Mutating a minibinder against an AraC effector-binding domain

The target was an AraC effector-binding domain-containing protein, of which the sequence used may represent a single domain. Its binding site spanned helices, strands and loops, mixing aromatic and aliphatic side chains with several charged ones.

Target sequence: MEYKIEIREIEPLCVAYMSYEGDVTKANRVFPKVFQSIHGKTNGAPFFNYLSMNPETKQGALELCVPTDEVPCTQDIEVKRMPRIKAVCVTHIGSYATLPLAYAAIDQYAVKHSLKISAPFREVFIKGPGMLFKGNPKKYITEIQFPILEEA

Starting minibinder, 78 residues: MLTYEEGKKEVVKKLKEKKASPALSEMFLYVLGEASKRLDPERFSKAVRVLKRLIALNEETPTSAFYVYLALKKVFNE

Folding the sequences together gives this model.
């Protein structure tokens, strides 16, 4: 799969979010709660904001974020403003099964161009499974956004 | 130490046991080929063992995919 890598400025946005700590391979299970807290009233694609992951234990921290102007109706869900970032971005079209190839492409690009990329990074689900139906995984669209660490 | 063909047989067996999607199977077999090309026989044998574990853990979700990427990066950089 050939990837188009680009560097973009990403505008600030407000999100309803829920923090998740634990086995990060199971974090997808909580997205329905965030959507439900704002009655499905989103103004952008949902995303994970990955804070940390221990590759030996699968333990880590991430935020499940949904862009919205709504006030969440449950106490587990909060609102915050995500900052402006300058990021190395890649768009992956297809099943999540092949998503590791997109991560590899960003990593190779960053090494080749001597870019320092950092956490927290974002995984944006532009097109994915619906609440009731998976749809066609070959048509899923996921954008990965790694902030560039700028030396002072 | 495993040859590429022995390693492929083990990985294919694990993919079938998992009932892996065509996309997942294609990705892991691609990675196996890269491991065969880039790693010495001892590291290749270790990579096959890691791939089998990652196949078992993969739920074809974004977070499992990121974990798989991190584990594979470690294999190729060690």
């Amino acid at each position: 799969m050939e990837y188009k890598i680009e560097i973009r400025e990403i505008e600030p946005l407000c999100v309803a979010y829920m923090s998740y700590e634990g086995d990060v391979t199971k974090a997808n299970r909580v997205f329905p709660k965030v959507f439900q807290s704002i009655h499905g009233k989103t103004n952008g694609a949902p995303f994970f904001n990955y804070l940390s992951m221990n590759p030996e234990t699968k333990q880590g921290a991430l935020e499940l974020c949904v862009p919205t102007d709504e006030v969440p109706c449950t106490q587990d869900i909060e609102v915050k403003r995500m900052p402006r970032i300058k990021a190395v971005c890649v768009t992956h079209i297809g099943s999540y099964a092949t998503l590791p190839l997109a991560y590899a492409a960003i990593d190779q690009y960053a090494v080749k161009h001597s870019l320092k990329i950092s956490a927290p990074f974002r995984e944006v689900f532009i097109k994915g499974p619906g609440m009731l139906f998976k749809g066609n995984p070959k048509k899923y669209i996921t954008e990965i956004q790694f902030p560039i660490l700028e030396e002072a | 130490m495993l040859t590429y063909e022995e390693g492929k047989k083990e990985v294919v067996k694990k993919l079938k046991e998992k009932k892996a999607s065509p996309a997942l199977s294609e990705m892991f077999l691609y990675v196996l080929g890269e491991a065969s090309k880039r790693l010495d026989p001892e590291r290749f044998s270790k990579a096959v063992r890691v791939l089998k574990r990652l196949i078992a853990l993969n739920e074809e979700t974004p977070t499992s995919a990121f974990y798989v990427y991190l584990a594979l990066k470690k294999v190729f950089n060690e």

All structures and binding effects described here were predicted, and none was measured.

The binder made most of its contacts through helix 4, from Pro62 to Lys74. Its helix 2 added Leu24, Met27 and Tyr30, which lay against target Ala97, Thr98 and Leu101.

Trial 1, Ser64Asp in helix 4, gave a predicted gain in binding. The serine had rested against target Thr25, whereas the aspartate formed a salt bridge with target Lys58. Binder Leu57 also acquired a backbone hydrogen bond to that lysine, while Thr63 and Tyr67 lost contact with target Thr25. The charge pairing probably outweighed those losses, and this variant became the running best.

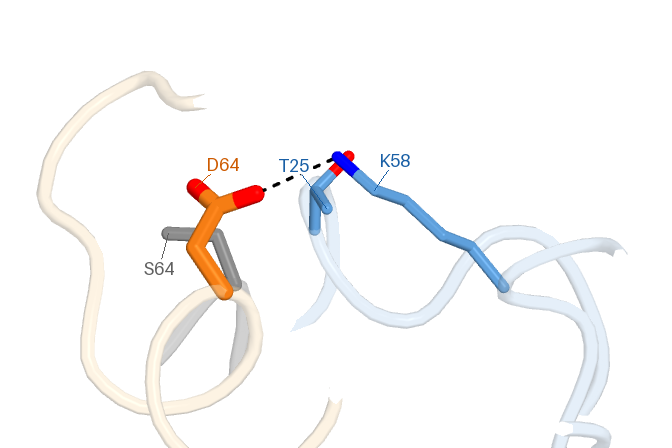
Ser64Asp beside target Thr25 and Lys58, with the old side chain gray, the new one orange and target residues blue. Here and below, any dashes link polar atoms that lie close in one sampled model; the description keeps to bonds found in a majority of the models.

Trial 2 combined Leu57Lys in helix 3 with Ala65Thr in helix 4, and the predicted loss was large. Ala65 had sat against target Leu99 and Pro100, but the variant could not be placed reliably. Repulsion from target Lys58 or a poorly fitting branched threonine could have been responsible.

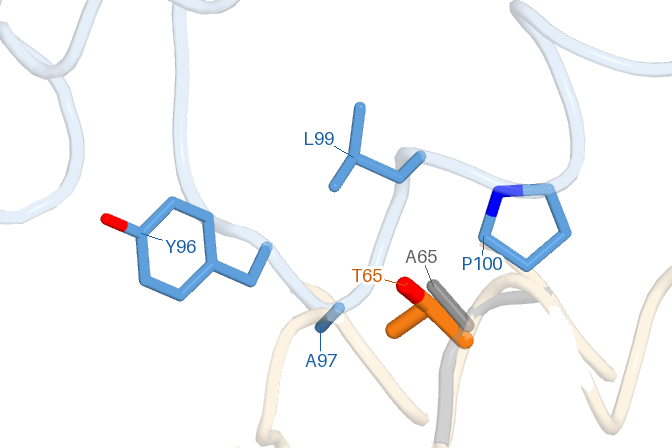
Ala65Thr with target Tyr96, Ala97, Leu99 and Pro100.

In trial 3, Pro62Val at the start of helix 4 brought a predicted loss. Valine kept the proline's contacts with target Tyr96 and Phe125 and added Phe48, but binder Tyr67 lost a hydrogen bond to the backbone of target Pro55. The extra hydrophobic contact may have come at the price of shifting the helix.

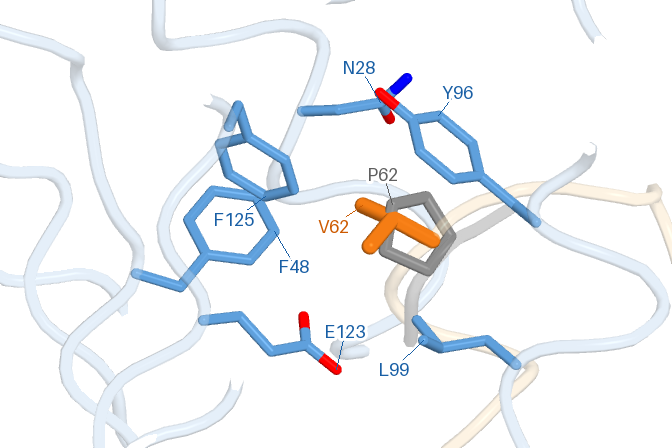
Pro62Val among target Phe48, Tyr96 and Phe125.

Trial 4 paired Leu24Met with Ala65Arg and produced a large predicted loss. The original residues had touched target Ala97, Leu99 and Pro100, and no dependable binding arrangement emerged for their replacements. Burying arginine's charge against this nonpolar patch would plausibly be costly, although the methionine may have contributed.

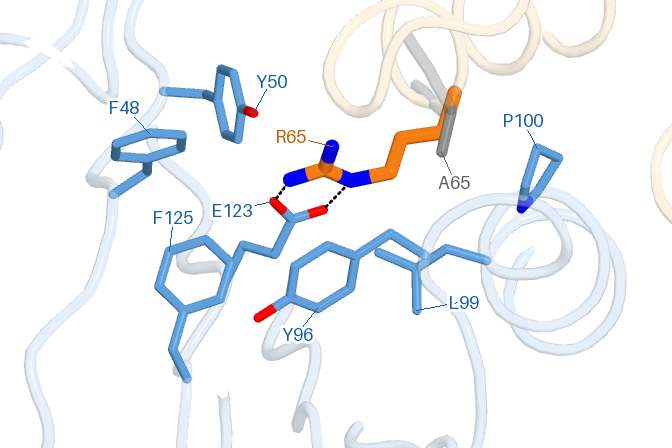
Ala65Arg with target Tyr96, Leu99, Pro100 and nearby residues.

Ala23Val in helix 2 and Tyr67Thr in helix 4 led to a predicted loss in trial 5. Position 23 only grazed the target with either side chain. Threonine at 67 still reached target Pro55 and Lys58, but gave up the tyrosine's contacts with Met53 and Glu56 and its hydrogen bond to the Pro55 backbone. That shorter reach seemed the likelier cause.

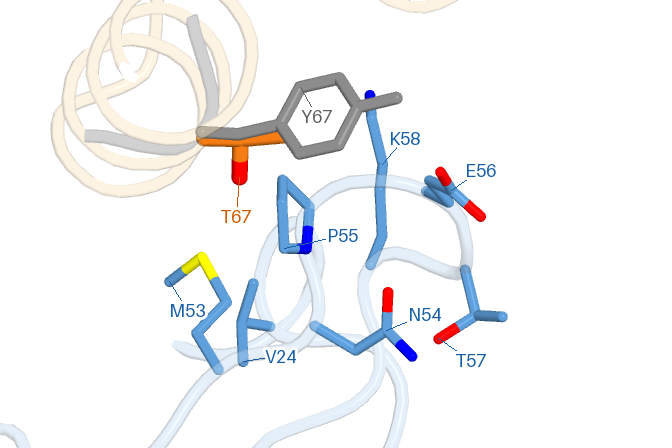
Tyr67Thr beside target Met53, Pro55, Glu56 and Lys58.

Trial 6 introduced Leu57Glu, for a predicted gain. Glutamate retained the backbone hydrogen bond to target Lys58, and now also lay against that lysine and formed a salt bridge with it. Negative charge again appeared to suit this part of the site. The running best now carried Ser64Asp and Leu57Glu.

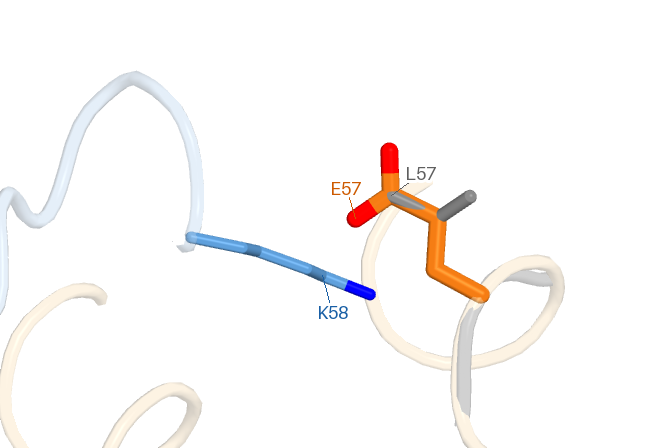
Leu57Glu next to target Lys58.

Lys73Arg, in trial 7, left predicted binding essentially unchanged. The helix 4 lysine had formed a salt bridge with target Asp107, which the arginine scarcely reached. This suggested that the bridge contributed little, or that a nearby positive charge sufficed. The running best kept its lysine.

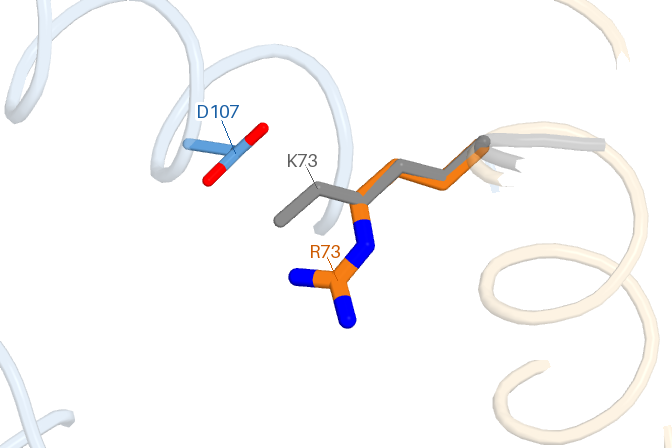
Lys73Arg next to target Asp107.

Trial 8, Met27Trp with Phe66Met, resulted in a large predicted loss. Tryptophan stayed on target Pro100 and Leu101 but lost Thr98, and binder Tyr30 came away from target Leu101. Met66 met the same target residues as the phenylalanine had: Tyr50, Met53, Tyr103 and Phe121. The bulky indole may have disturbed helix 2, or the flexible methionine may have filled its pocket less well.

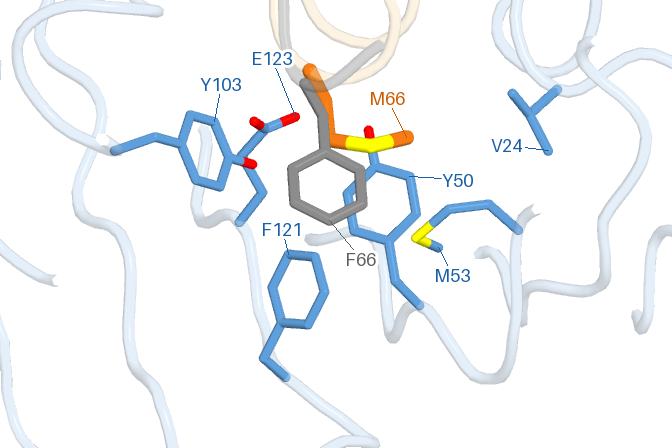
Phe66Met among target Tyr50, Met53, Tyr103 and Phe121.

In trial 9, Ala65Met made no appreciable predicted difference and was not kept. Methionine added target Tyr96 and Ala97 to the alanine's contacts, while binder Glu60 lost its contact with target Ala97 and binder Tyr69 its hydrogen bond to target Asp107. These changes may have cancelled. Since a larger residue could fit here, size alone was unlikely to explain trials 2 and 4.

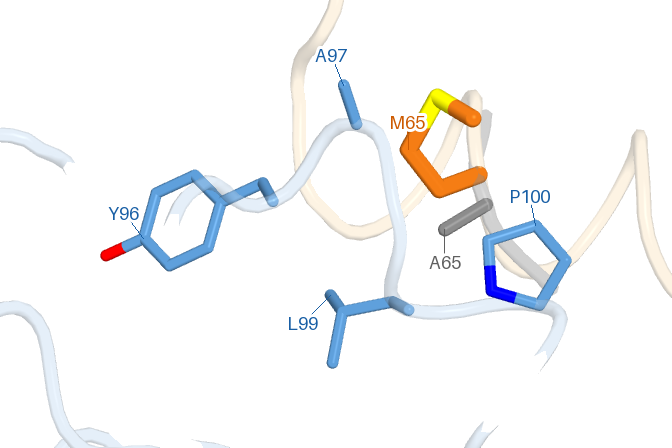
Ala65Met with target Tyr96, Ala97, Leu99 and Pro100.

Trial 10 made two helix 4 mutations, Phe66Leu and Tyr69His, and yielded a predicted gain. Leucine occupied the same largely aromatic pocket as phenylalanine. Histidine preserved the tyrosine's contacts with target Pro100 and Tyr103 and its hydrogen bond to Asp107, though it no longer pressed against Ala104 or Asp107. The smaller side chains perhaps seated the helix more comfortably, but neither could be credited alone. Both joined the running best.

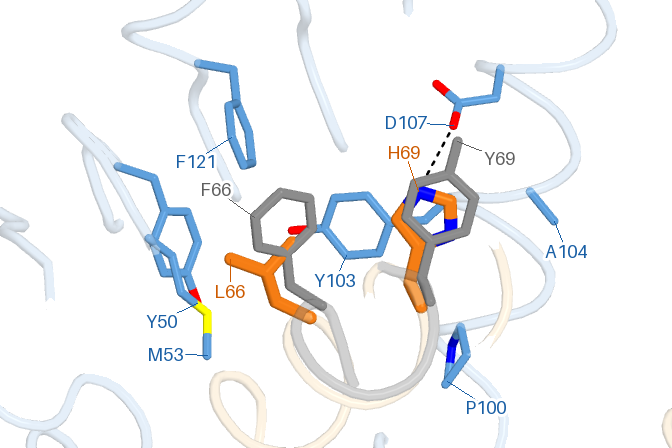
Phe66Leu and Tyr69His with target Tyr50, Met53, Pro100, Tyr103, Asp107 and Phe121.

Ala23Asn and Leu24Ile, both in helix 2, gave a predicted loss in trial 11. Asparagine remained at the fringe of the interface, near target Ser95 and Thr98, and isoleucine touched target Ala97 as leucine had. The contacts offered no clear explanation.

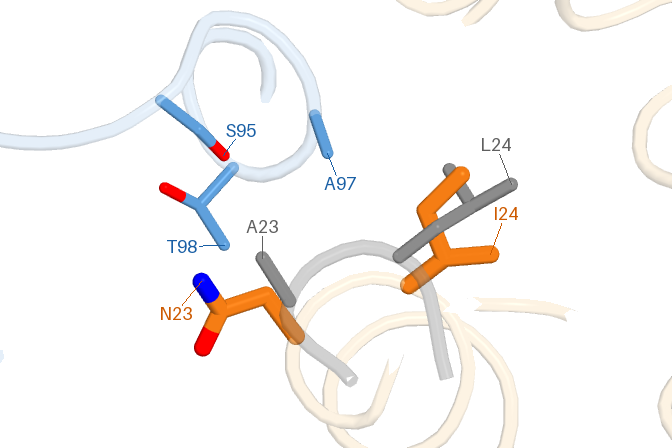
Ala23Asn and Leu24Ile near target Ser95, Ala97 and Thr98.

Trial 12 tested Leu24Ile alone, and it too showed a predicted loss. Contact with target Ala97 persisted, but binder Tyr30 parted from target Leu101. Isoleucine branches closer to the backbone than leucine and may have altered how helix 2 sat. This mutation could therefore have accounted for the preceding result.

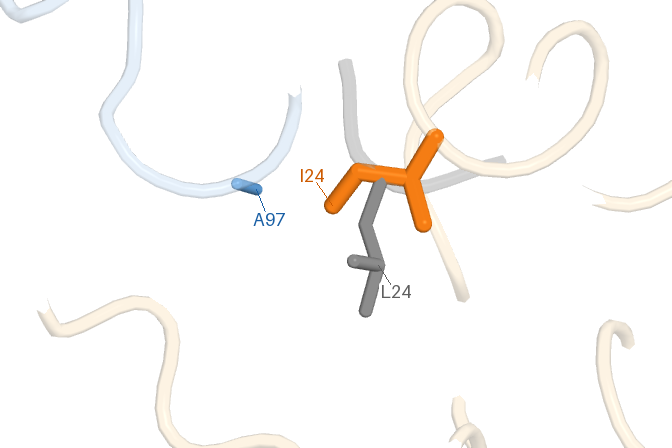
Leu24Ile beside target Ala97.

With Glu60Leu, in the loop before helix 4, trial 13 incurred a large predicted loss. Both side chains lay against target Ala97. However, binder Thr63 lost its hydrogen bond to the backbone of target Thr25, a bond the running best had regained. A change in loop shape was possible, though the contacts hardly explained so large an effect.

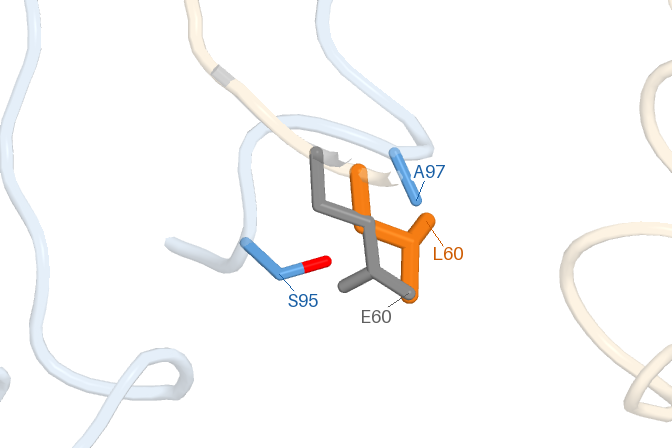
Glu60Leu near target Ser95 and Ala97.

Trial 14, Pro62Asn, was predicted to be roughly neutral. Asparagine stayed against target Tyr96 and Phe125 and added hydrogen bonds to Asn28, Tyr50 and Glu123. Meanwhile, binder Thr63 lost its bonds to the backbone of target Val24 and Thr25, and binder Glu60 left target Ala97. One set of polar contacts had apparently been traded for another, and proline was retained.

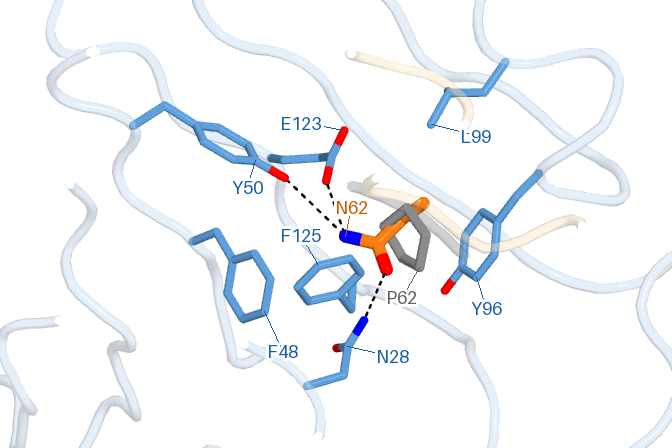
Pro62Asn among target Asn28, Tyr50, Tyr96, Glu123 and Phe125.

In trial 15, Glu26Ala in helix 2 and Thr61Ser in the loop together caused a predicted loss. Position 26 had no consistent target contact in either form. Thr61 had brushed target Asn28 and Tyr96, and serine brushed only Tyr96. Such faint contacts explained little, so the effect may have arisen within the binder.

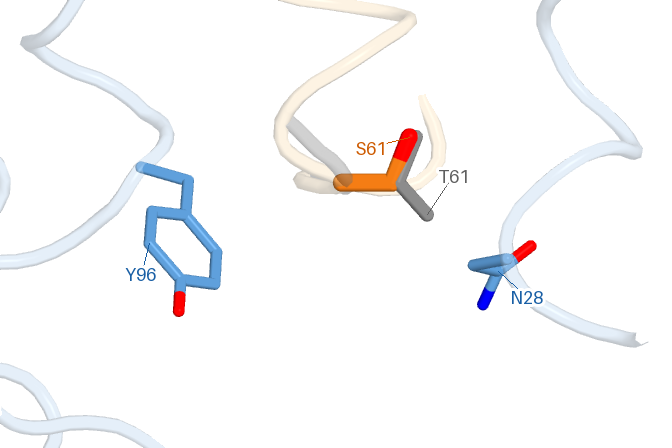
Thr61Ser near target Asn28 and Tyr96.

Trial 16 combined Ala23Ser with Pro62Arg, and a large predicted loss followed. The modelled complex was too uncertain for new contacts to be read. Ala23 had been peripheral, whereas Pro62 had lain against target Tyr96 and Phe125, so the long, charged arginine was the more probable cause, although it was not tested alone.

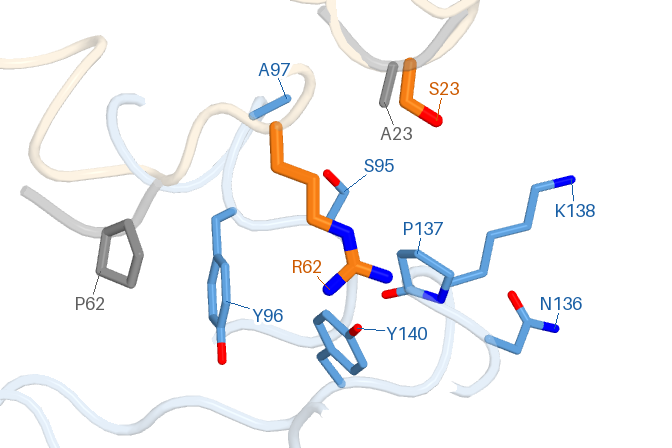
Pro62Arg and Ala23Ser, superimposed on the earlier design's pose, with target Ser95, Tyr96, Ala97 and nearby residues.

The best design overall came from trial 10 and carried Leu57Glu, Ser64Asp, Phe66Leu and Tyr69His. It showed a large predicted gain over the start, and its interface was modelled with confidence.

Final sequence: MLTYEEGKKEVVKKLKEKKASPALSEMFLYVLGEASKRLDPERFSKAVRVLKRLIAENEETPTDALYVHLALKKVFNE

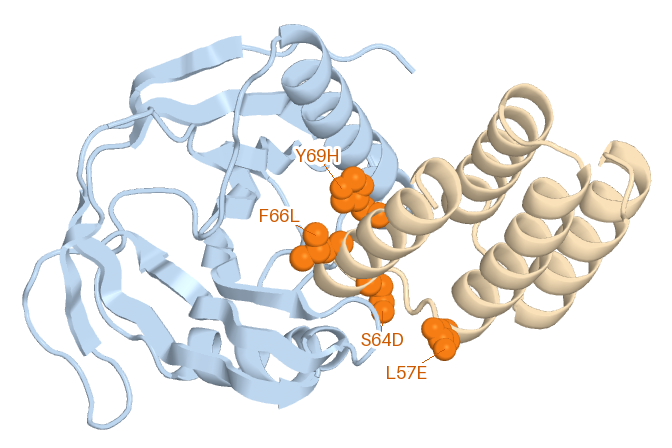
The whole final complex, with the target pale blue, the binder pale orange and the side chains that differ from the start as orange spheres.

Against this target, the predictions favored a binder whose helix 4 carried the interface, with a compact residue such as Pro62 against target Tyr96 and Phe125, Thr63 bonded to the target backbone, and nonpolar alanine or methionine at 65. They also favored a long aromatic side chain at 67, and hydrophobic Leu66 together with hydrogen-bonding His69. Acidic residues at binder positions 57 and 64 suited the region around target Lys58, although only Glu57 held a salt bridge to it in the final model.

Outside helix 4, the predictions supported keeping binder Leu24 and especially Glu60. They disfavored valine at 62 and, on the weaker evidence of paired mutations, positive charge at 57, 62 or 65, tryptophan at 27 with methionine at 66, and a shortened side chain at 67.